A tryptophan in a loop, with an aspartate two positions along, marks the binding site on this target, a low-complexity protein from Alphaproteobacteria. The binder is a 67-residue minibinder. Every structure and every effect on binding described here is computed rather than measured.

Target sequence, possibly one domain of the protein: MEMFKQQTPFDVTIIDSSGTFLGVMEFSTVSELCRHIRHNGLPEGQAFCLAGLDLRGGYLRQAQLAGADMTKCNLEGVCLSGADLTGANLEGANLNGCSLKNASLRGARLRRARLVGAGMWWADLEGTDLEEADLRHANLNGACIEGANMAGADLGAAALAWTDFEGTNLEGATLCDAYARGSFFRGADMRGADISGAFLDGADFRTAHLAGTRIDKADMRGVHVVSAQLRGTEGTPAVTPPVMAEHAERSAP

Starting binder: MVDYKAVLKFVKGELEDVIDEFSDEQLDEMLDEIVDKVFEALKKGKDEEAAKEIIEEVIKRYREELK

Modelled complex:
């Protein structure tokens, strides 16, 4: 455990929107740094560079981290509830078991981030880049993920109740055994995704792209989908969705 | 037809002040129960005040379980 703690004292740089050095601050402990961040915003156009730091044991509730460079940070178990991470760079960061409840991650970069078991209840992830992120067992209930990029992400066994994936890129993503009651997939790109074993009661797939999607053993009771969308899917669901006939659609207006 | 997104936004607004009182597991259970009851009430023609009463009753019950 101690081999993973941030060495002290340590420096934190301040950068502009292009990543250009603006200044440096020195901190004696992670607690001191986190307290500073919680109490002090930076002027517009400036951000903390925390890249590579080990922040375990830190407390960042409601922290002002918009635009921060947090690439490859170790944030395992850290409380970031209500934090502003808008536009932050968290690529490759370890966020396993962290709390991001009600955090703003709009437009943040989380490519290949680890978020296993992260609590993300009500998080705002609109337009976030989560390509190839590991979200197994994460709680995303009620989150807004509209327009995000989750290509190749692993959402296995994630809690996704009432989660908004409208227009999200889920191409090749894994949602095996996910709990996605009432979730919104309208317009989502799910080509090649794997929803095998998922619980999808009441989920809305209308206009989603499902070619090549694996649906084996999925519970699709109450799912909103048109029968044409299921052509090209793979596997047999455990509970078949109540589909509309293609011709019934054409007579609806 | 009930607009699920609008209802969830309303529920989020009502829960915002108490989200730190409960574990993620408790919030998950509360969310499922609240959404089910609120949608049921709205489908029966009940109004926003009835929805608030439902949310407050669920919050109250979960607070009592914390003891």
């Amino acid at each position: 455990m101690e081999m993973f703690k941030q060495q002290t004292p340590f420096d934190v740089t301040i950068i502009d929107s292009s990543g250009t050095f603006l200044g440096v601050m020195e901190f004696s402990t992670v607690s001191e740094l986190c307290r500073h961040i919680r109490h002090n915003g930076l002027p517009e156009g400036q951000a903390f560079c925390l890249a590579g730091l080990d922040l375990r044991g830190g407390y960042l509730r409601q922290a002002q981290l918009a635009g921060a460079d947090m690439t490859k940070c170790n944030l395992e178990g850290v409380c970031l509830s209500g934090a502003d991470l808008t536009g932050a760079n968290l690529e490759g960061a370890n966020l396993n078991g962290c709390s991001l409840k009600n955090a703003s991650l709009r437009g943040a970069r989380l490519r290949r981030a680890r978020l296993v078991g992260a609590g993300m209840w009500w998080a705002d992830l609109e337009g976030t880049d989560l390509e190839e992120a590991d979200l197994r067992h994460a709680n995303l209930n009620g989150a807004c993920i509209e327009g995000a990029n989750m290509a190749g992400a692993d959402l296995g066994a994630a809690a996704l109740a009432w989660t908004d994936f409208e227009g999200t890129n889920l191409e090749g993503a894994t949602l095996c055994d996910a709990y996605a009651r009432g979730s919104f997939f309208r317009g989502a790109d799910m080509r090649g995704a794997d929803i095998s074993g998922a619980f999808l009661d009441g989920a809305d797939f209308r206009t989603a792209h499902l070619a090549g999607t694996r649906i084996d053993k999925a519970d699709m009771r109450g799912v909103h989908v048109v029968s044409a969308q299921l052509r090209g899917t793979e596997g047999t669901p455990a509970v078949t969705p109540p589909v509309m006939a293609e011709h019934a659609e054409r007579s609806a207006p | 037809m009930v607009d699920y997104k609008a209802v969830l936004k309303f529920v989020k607004g009502e829960l915002e002040d108490v989200i730190d009182e409960f574990s993620d597991e408790q919030l998950d259970e509360m969310l499922d129960e609240i959404v089910d009851k609120v949608f049921e009430a709205l489908k029966k023609g009940k109004d926003e005040e009835a929805a608030k009463e439902i949310i407050e009753e669920v919050i109250k019950r979960y607070r009592e379980e914390l003891k």

That tryptophan is the target's W162, and it shares the site with the aromatic W121, W122 and F184 and several charged residues. The binder meets them with helix 1, helix 2 and the loop between. Below, residues numbered up to 40 are the binder's, and those from 61 upward are the target's. Each trial mutates the running best, initially the starting binder.

## Trial 1

Q: What comes of L8F in helix 1 with F39K in helix 2?

A: Predicted binding is about the same, and neither mutation is kept. L8 rests against the target's W162 and F184, whereas F8 lies against W122 and G142, apparently trading one patch for another. Position 39 has no lasting contact in either form.

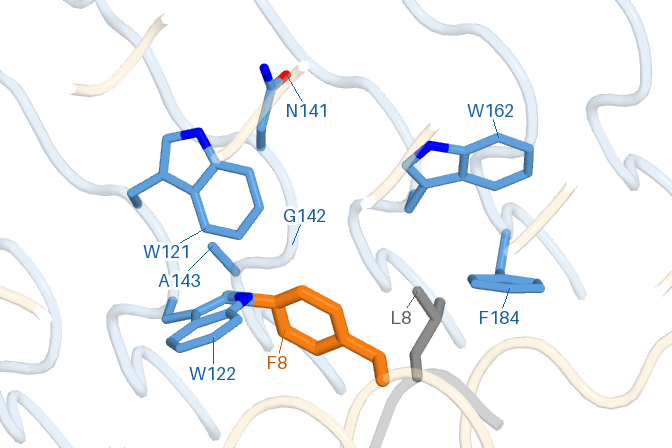
L8F near target W122, G142, W162 and F184, with the old side chain gray, the new one orange and target residues blue. Here and below, any dashes link polar atoms that lie close in one sampled model; some don't hold up in repeat predictions, and the text doesn't count them.

## Trial 2

Q: How does the binder fare with E16D in helix 1 and D17L in the loop?

A: The modelled interface holds level, so the running best stands. The shorter D16 finds a hydrogen bond to the target's N102, which E16 lacks, but L27 loses touch with K101. Position 17 stays out of the interface.

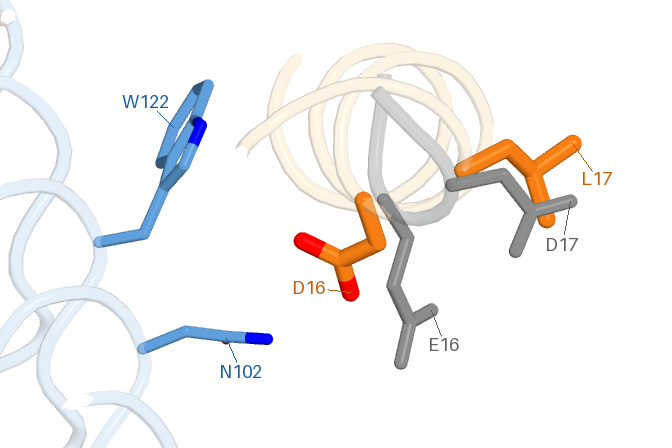
E16D and D17L, with target N102 and W122.

## Trial 3

Q: What if L8F and E16D are paired?

A: The variant is about as likely to bind, by the model, and is set aside. F8 keeps leucine's contacts with target W162 and F184 and adds W122 and G142, while D16 finds no stable partner. Losses elsewhere may offset the ring's reach: L27 leaves K101, and D32 drops its hydrogen bond to W162.

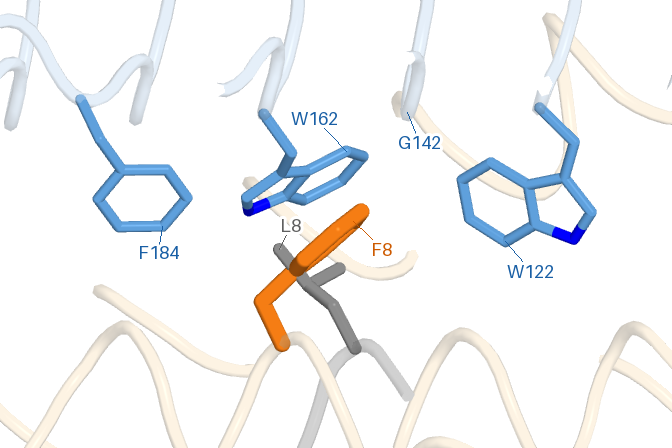
L8F among target W122, G142, W162 and F184.

## Trial 4

Q: What follows from K5R in helix 1, I19V in the loop and L31E in helix 2?

A: This is a far poorer predicted binder, with no reliable placement on the target, and it is dropped. In the running best, K5 forms salt bridges with target E146, D164 and E166, I19 leans on N102 and W121, and L31 nestles among W121, W122, N141 and W162. Burying a glutamate among tryptophans is plausibly costly, though the mutations are not tested separately.

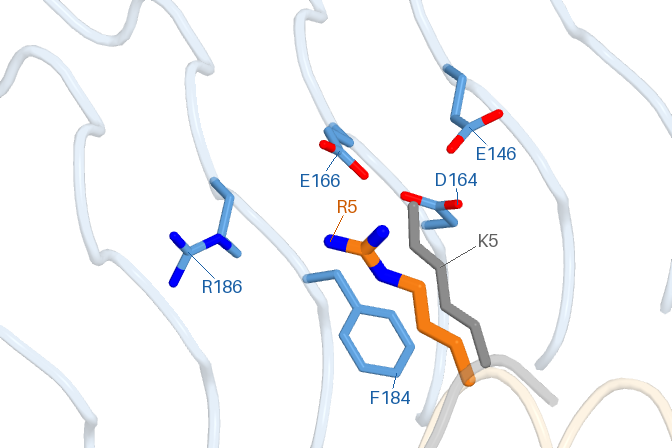
K5R laid onto the earlier design's pose, near target E146, D164 and E166.

## Trial 5

Q: What is the effect of L8F, K9Y and E16D in helix 1, plus V35I in helix 2?

A: The modelled interface improves, and this becomes the running best. Where K9 has no partner, Y9 lies against the target's D164 and hydrogen-bonds to it. F8 adds W122 to leucine's contacts, D16 hydrogen-bonds to W122, and I35 touches W162 as valine does. Since L8F with E16D is neutral in trial 3, the gain probably needs K9Y, V35I or both.

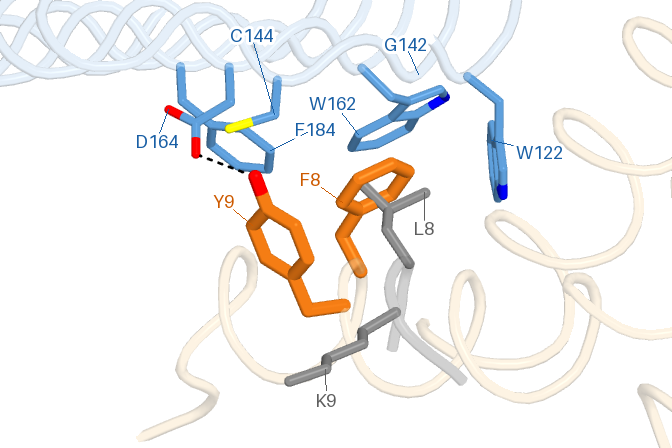
L8F and K9Y, with target W122, W162, D164 and F184.

## Trial 6

Q: How do I19T, D20R and F22I in the loop, with L27I in helix 2, turn out?

A: Predicted binding is weaker, the pose is uncertain, and the mutations are discarded. Beforehand, I19 and L27 touch the target's W121, the backbones of I19 and F22 hydrogen-bond to K101, and D20 pairs with R61. An arginine at position 20 may repel R61, and threonine offers W121 less nonpolar surface.

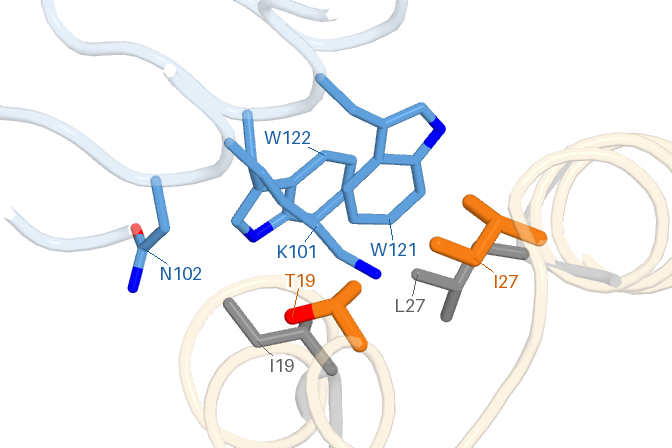
I19T and L27I overlaid on the earlier design's pose, beside target K101, N102, W121 and W122.

## Trial 7

Q: What happens with L15Y, S23D, L31F and F39H, spread from helix 1 to helix 2?

A: The modelled interface deteriorates, leaving the running best in place. Y15 only grazes the target's W122, where L15 sits snugly, and F31 keeps W122 but exchanges W162 for N141. Position 39 also leaves W162, hydrogen-bonding to D201 instead. The bulkier rings may disturb the fit, since D32 also loses its salt bridge to R181.

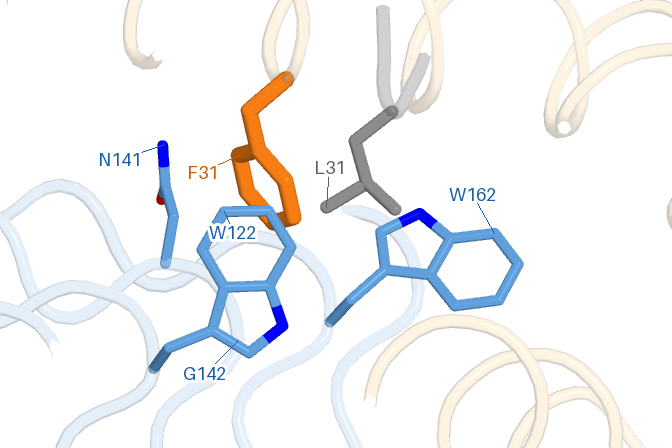
L31F beside target W122, N141, G142 and W162.

## Trial 8

Q: Where do K5L, F8Y and L15F, all in helix 1, lead?

A: The variant is predicted to bind more weakly and is not kept. L5 still touches the target's F184 but cannot form lysine's salt bridges. Y8 hydrogen-bonds to the backbone of G142 and A143, and F15 reaches W121 as well as W122. The lost charge pairing may outweigh these additions.

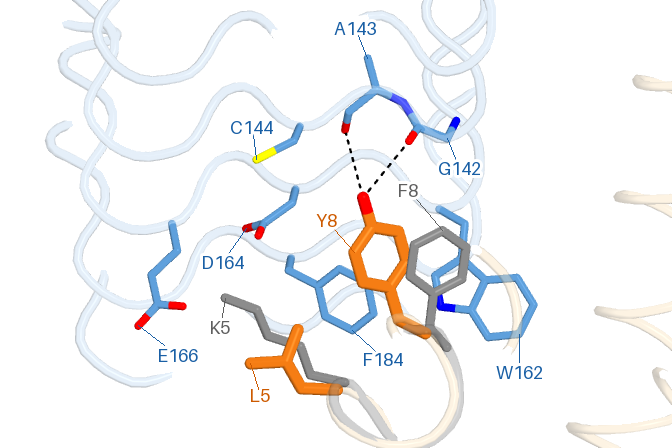
F8Y and K5L, with target G142, A143, D164, E166 and F184.

## Trial 9

Q: What results from D3I near the N-terminus, with D24A, L27F and I35R in helix 2?

A: By the model, the design is far less likely to bind, and it is rejected. No dependable pose emerges, so only the old contacts offer clues. D24A removes a salt bridge to the target's K101, L27F enlarges a side chain lying on W121, and I35R puts a charge where isoleucine meets W162. Any of these could contribute.

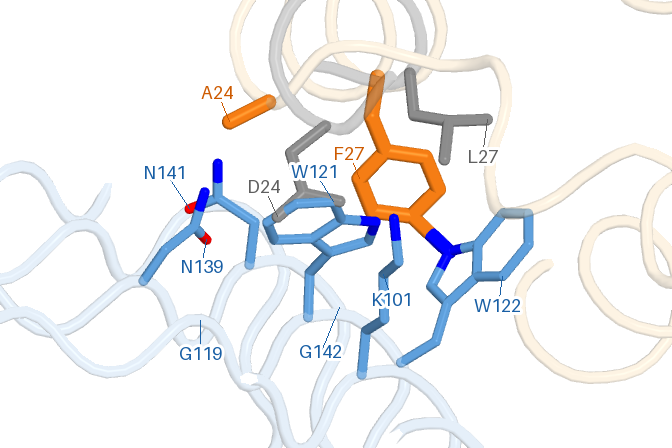
L27F and D24A near target K101, W121 and W122.

## Trial 10

Q: How does the design respond to K5S in helix 1, D20N in the loop and D24L in helix 2?

A: Predicted binding is far weaker, with no trustworthy pose, and the running best stays. Each mutation removes a paired charge: K5 from the target's E146, D164 and E166, D20 from R61, and D24 from K101. This suggests that the salt bridges matter as a group.

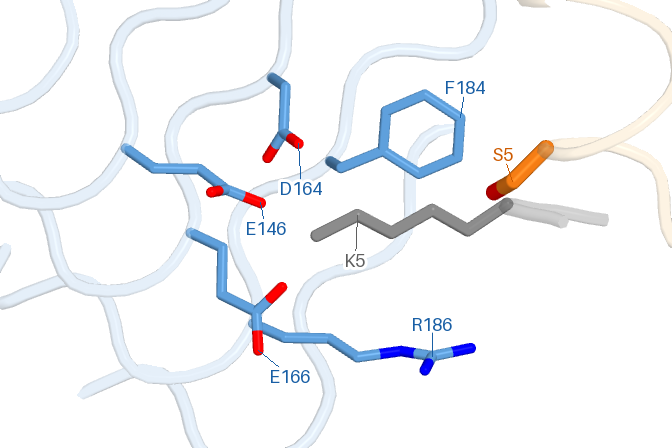
K5S with target E146, D164, E166 and F184.

## Trial 11

Q: What do D17L in the loop and E40D in helix 2 do?

A: They make a poorer predicted binder and are left behind. Neither position holds a lasting target contact before or after, so direct contacts offer no explanation. F8, D16 and L31 all lose their hold on the target's W122, hinting at an indirect effect.

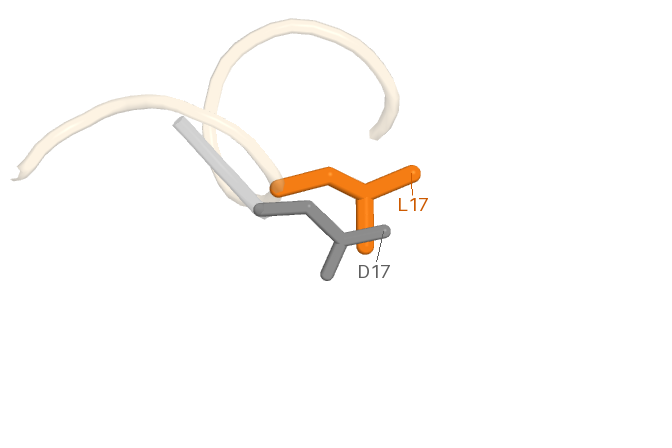
D17L, with no target residue near enough to draw.

## Trial 12

Q: What about D16E in helix 1, F22L in the loop, and L27Y and I35M in helix 2?

A: The modelled interface deteriorates, and none is carried forward. E16 merely brushes the target's W122, losing aspartate's hydrogen bond, and L22 loses the backbone hydrogen bond to K101. Y27 stays on W121 and gains packing and a hydrogen bond with W122, while M35 remains on W162. The gains seem not to repay the losses.

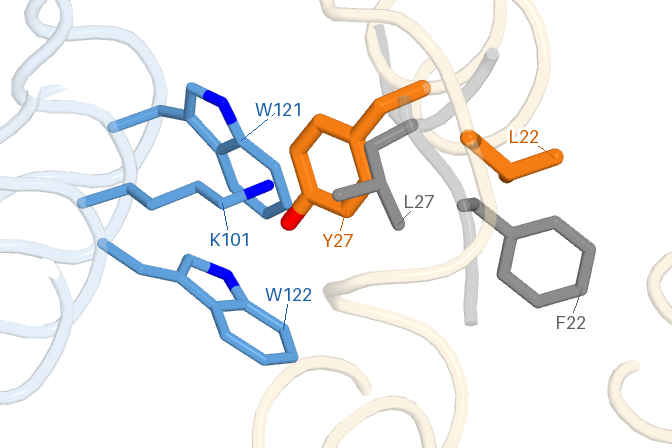
L27Y and F22L beside target K101, W121 and W122.

## Trial 13

Q: What comes of A6D in helix 1 with Q26T and E29K in helix 2?

A: Predicted binding is far stronger, and all three join the running best. The contacts do not explain it, as none of these positions steadily touches the target in either form. Effects on the binder's fold or charge distribution are possible but unproven.

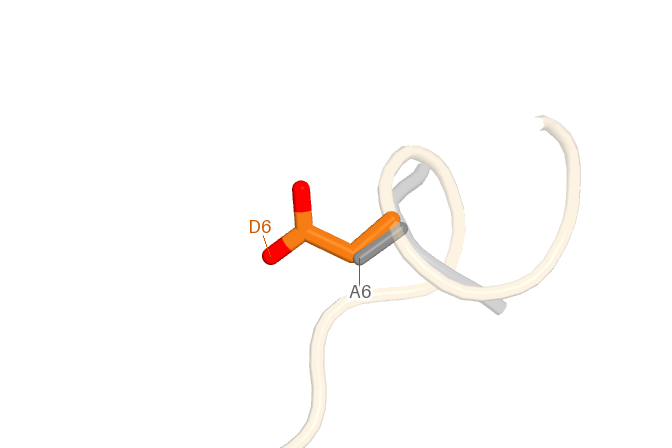
A6D, with no target residue within drawing range.

## Trial 14

Q: How does the binder fare with Y4M and L15I in helix 1 and S23D in the loop?

A: It is predicted to bind far more weakly, so the running best is retained. M4 keeps tyrosine's contact with target W162 and adds F184, I15 stays on W122, and D23 loses serine's faint contact with K101. Elsewhere, Y9 lets go of D164, and D16 of W122. Isoleucine's branching near the backbone might unsettle helix 1, but no mutation is isolated.

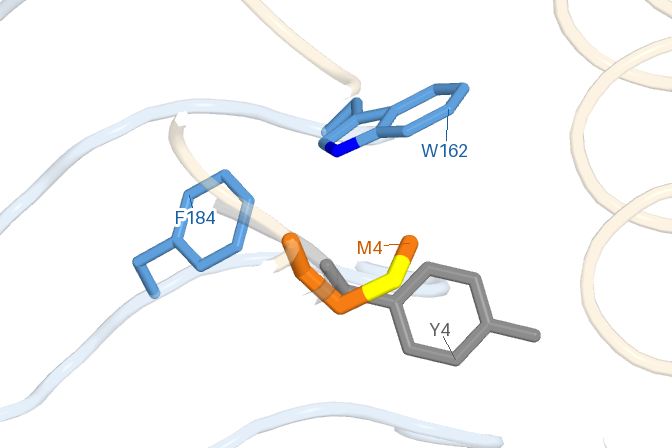
Y4M with target W162 and F184.

## Trial 15

Q: What follows from K12T in helix 1 with D28N and L31W in helix 2?

A: The result is a far poorer predicted binder that cannot be placed reliably, and it is dropped. In the running best, K12 lies along the target's W122 and C144, D28 hydrogen-bonds to W121 and N141, and L31 fits against W122 and W162. Tryptophan may be too large at position 31, though the other mutations also alter contacting side chains.

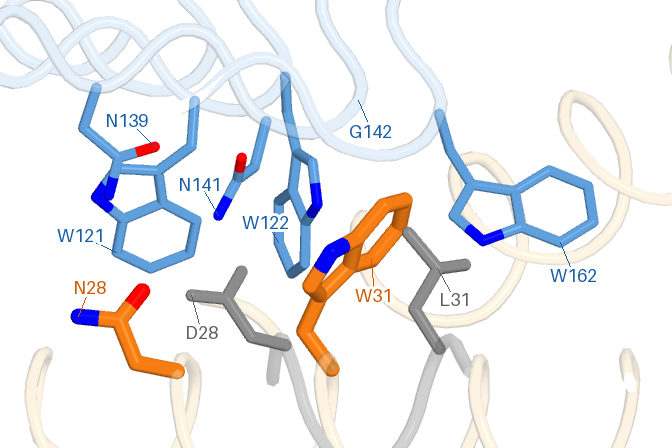
L31W and D28N among target W121, W122, N141 and W162.

## Trial 16

Q: What is the effect of D3A and K5E, near the start of the chain?

A: The modelled interface deteriorates sharply, and both are discarded. A3 gives up a salt bridge to the target's R186. E5 loses lysine's salt bridges and sits near the similarly charged E166 and D204. The pose shifts, plausibly from repulsion, and Y4 comes off W162.

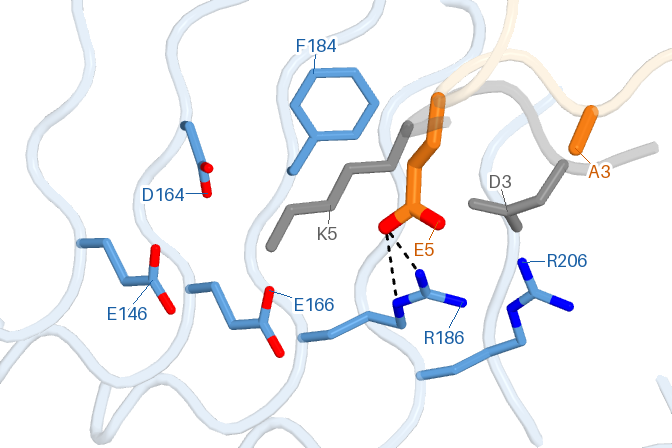
K5E and D3A near target E146, D164, E166 and R186.

## Trial 17

Q: What happens with Y4M in helix 1 and I34A in helix 2?

A: The design is predicted to bind more tightly and becomes the running best. M4 rests on the target's W162 as tyrosine does, position 34 makes no lasting contact, and F8 loses W122, so the contacts give no clear reason. Y4M also appears in trial 14, which suggests that the loss there involves L15I or S23D.

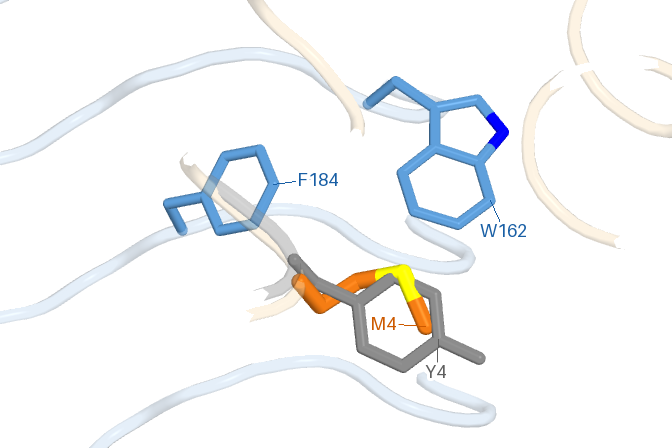
Y4M beside target W162 and F184.

## Trial 18

Q: How do F8N and L15K in helix 1, with D32K in helix 2, turn out?

A: The variant is far less likely to bind, by the model, has no settled pose and is not kept. F8N removes a ring from the target's G142, W162 and F184, and L15K puts a charge where leucine meets W122. D32K reverses an acid that hydrogen-bonds to W162 and pairs with R181. Each is a plausible cause.

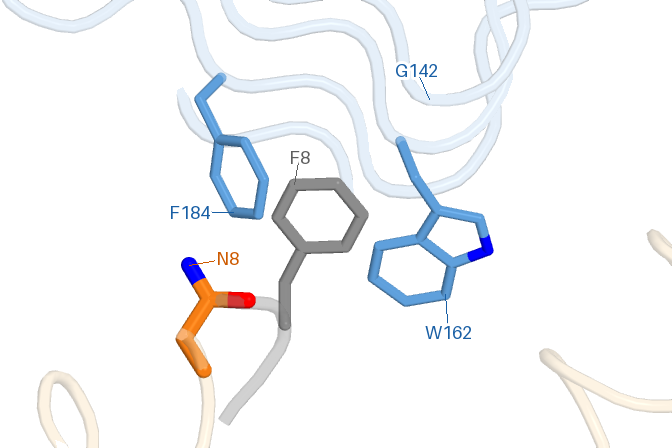
F8N laid onto the earlier design's pose, with target G142, W162 and F184.

## What the target wants

The overall best is the design from trial 17, a far better predicted binder than the start, with a confidently modelled interface. It carries Y4M, A6D, L8F, K9Y, E16D, Q26T, E29K, I34A and V35I.

Final binder: MVDMKDVFYFVKGELDDVIDEFSDETLDKMLDEAIDKVFEALKKGKDEEAAKEIIEEVIKRYREELK

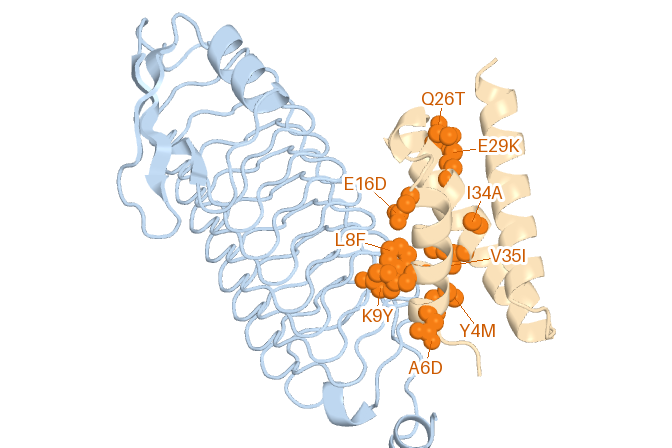
The whole final complex, with the target pale blue, the binder pale orange and side chains that differ from the start as orange spheres.

The predictions favor nonpolar side chains over the target's aromatic residues: binder M4, F8, L31 and I35 on W162, with F8 also on F184, and L15, I19, L27 and L31 across W121 and W122. Around this core they favor complementary charges: binder K5 against target E146, D164 and E166, and aspartates at 3, 20, 24 and 32 against R186, R61, K101 and R181 respectively. Hydrogen bonds complete the modelled fit, from binder Y9 to target D164, D16 to W122, and D28 to W121 and N141.

Because the mutations come in groups, advice on any one position is an inference. Positions outside the interface are worth exploring, as they can move predicted binding either way. The predictions disfavor designs that remove or reverse the paired charges, put polar or charged side chains into the nonpolar core, or replace the leucines at 15 and 31 with bulky rings.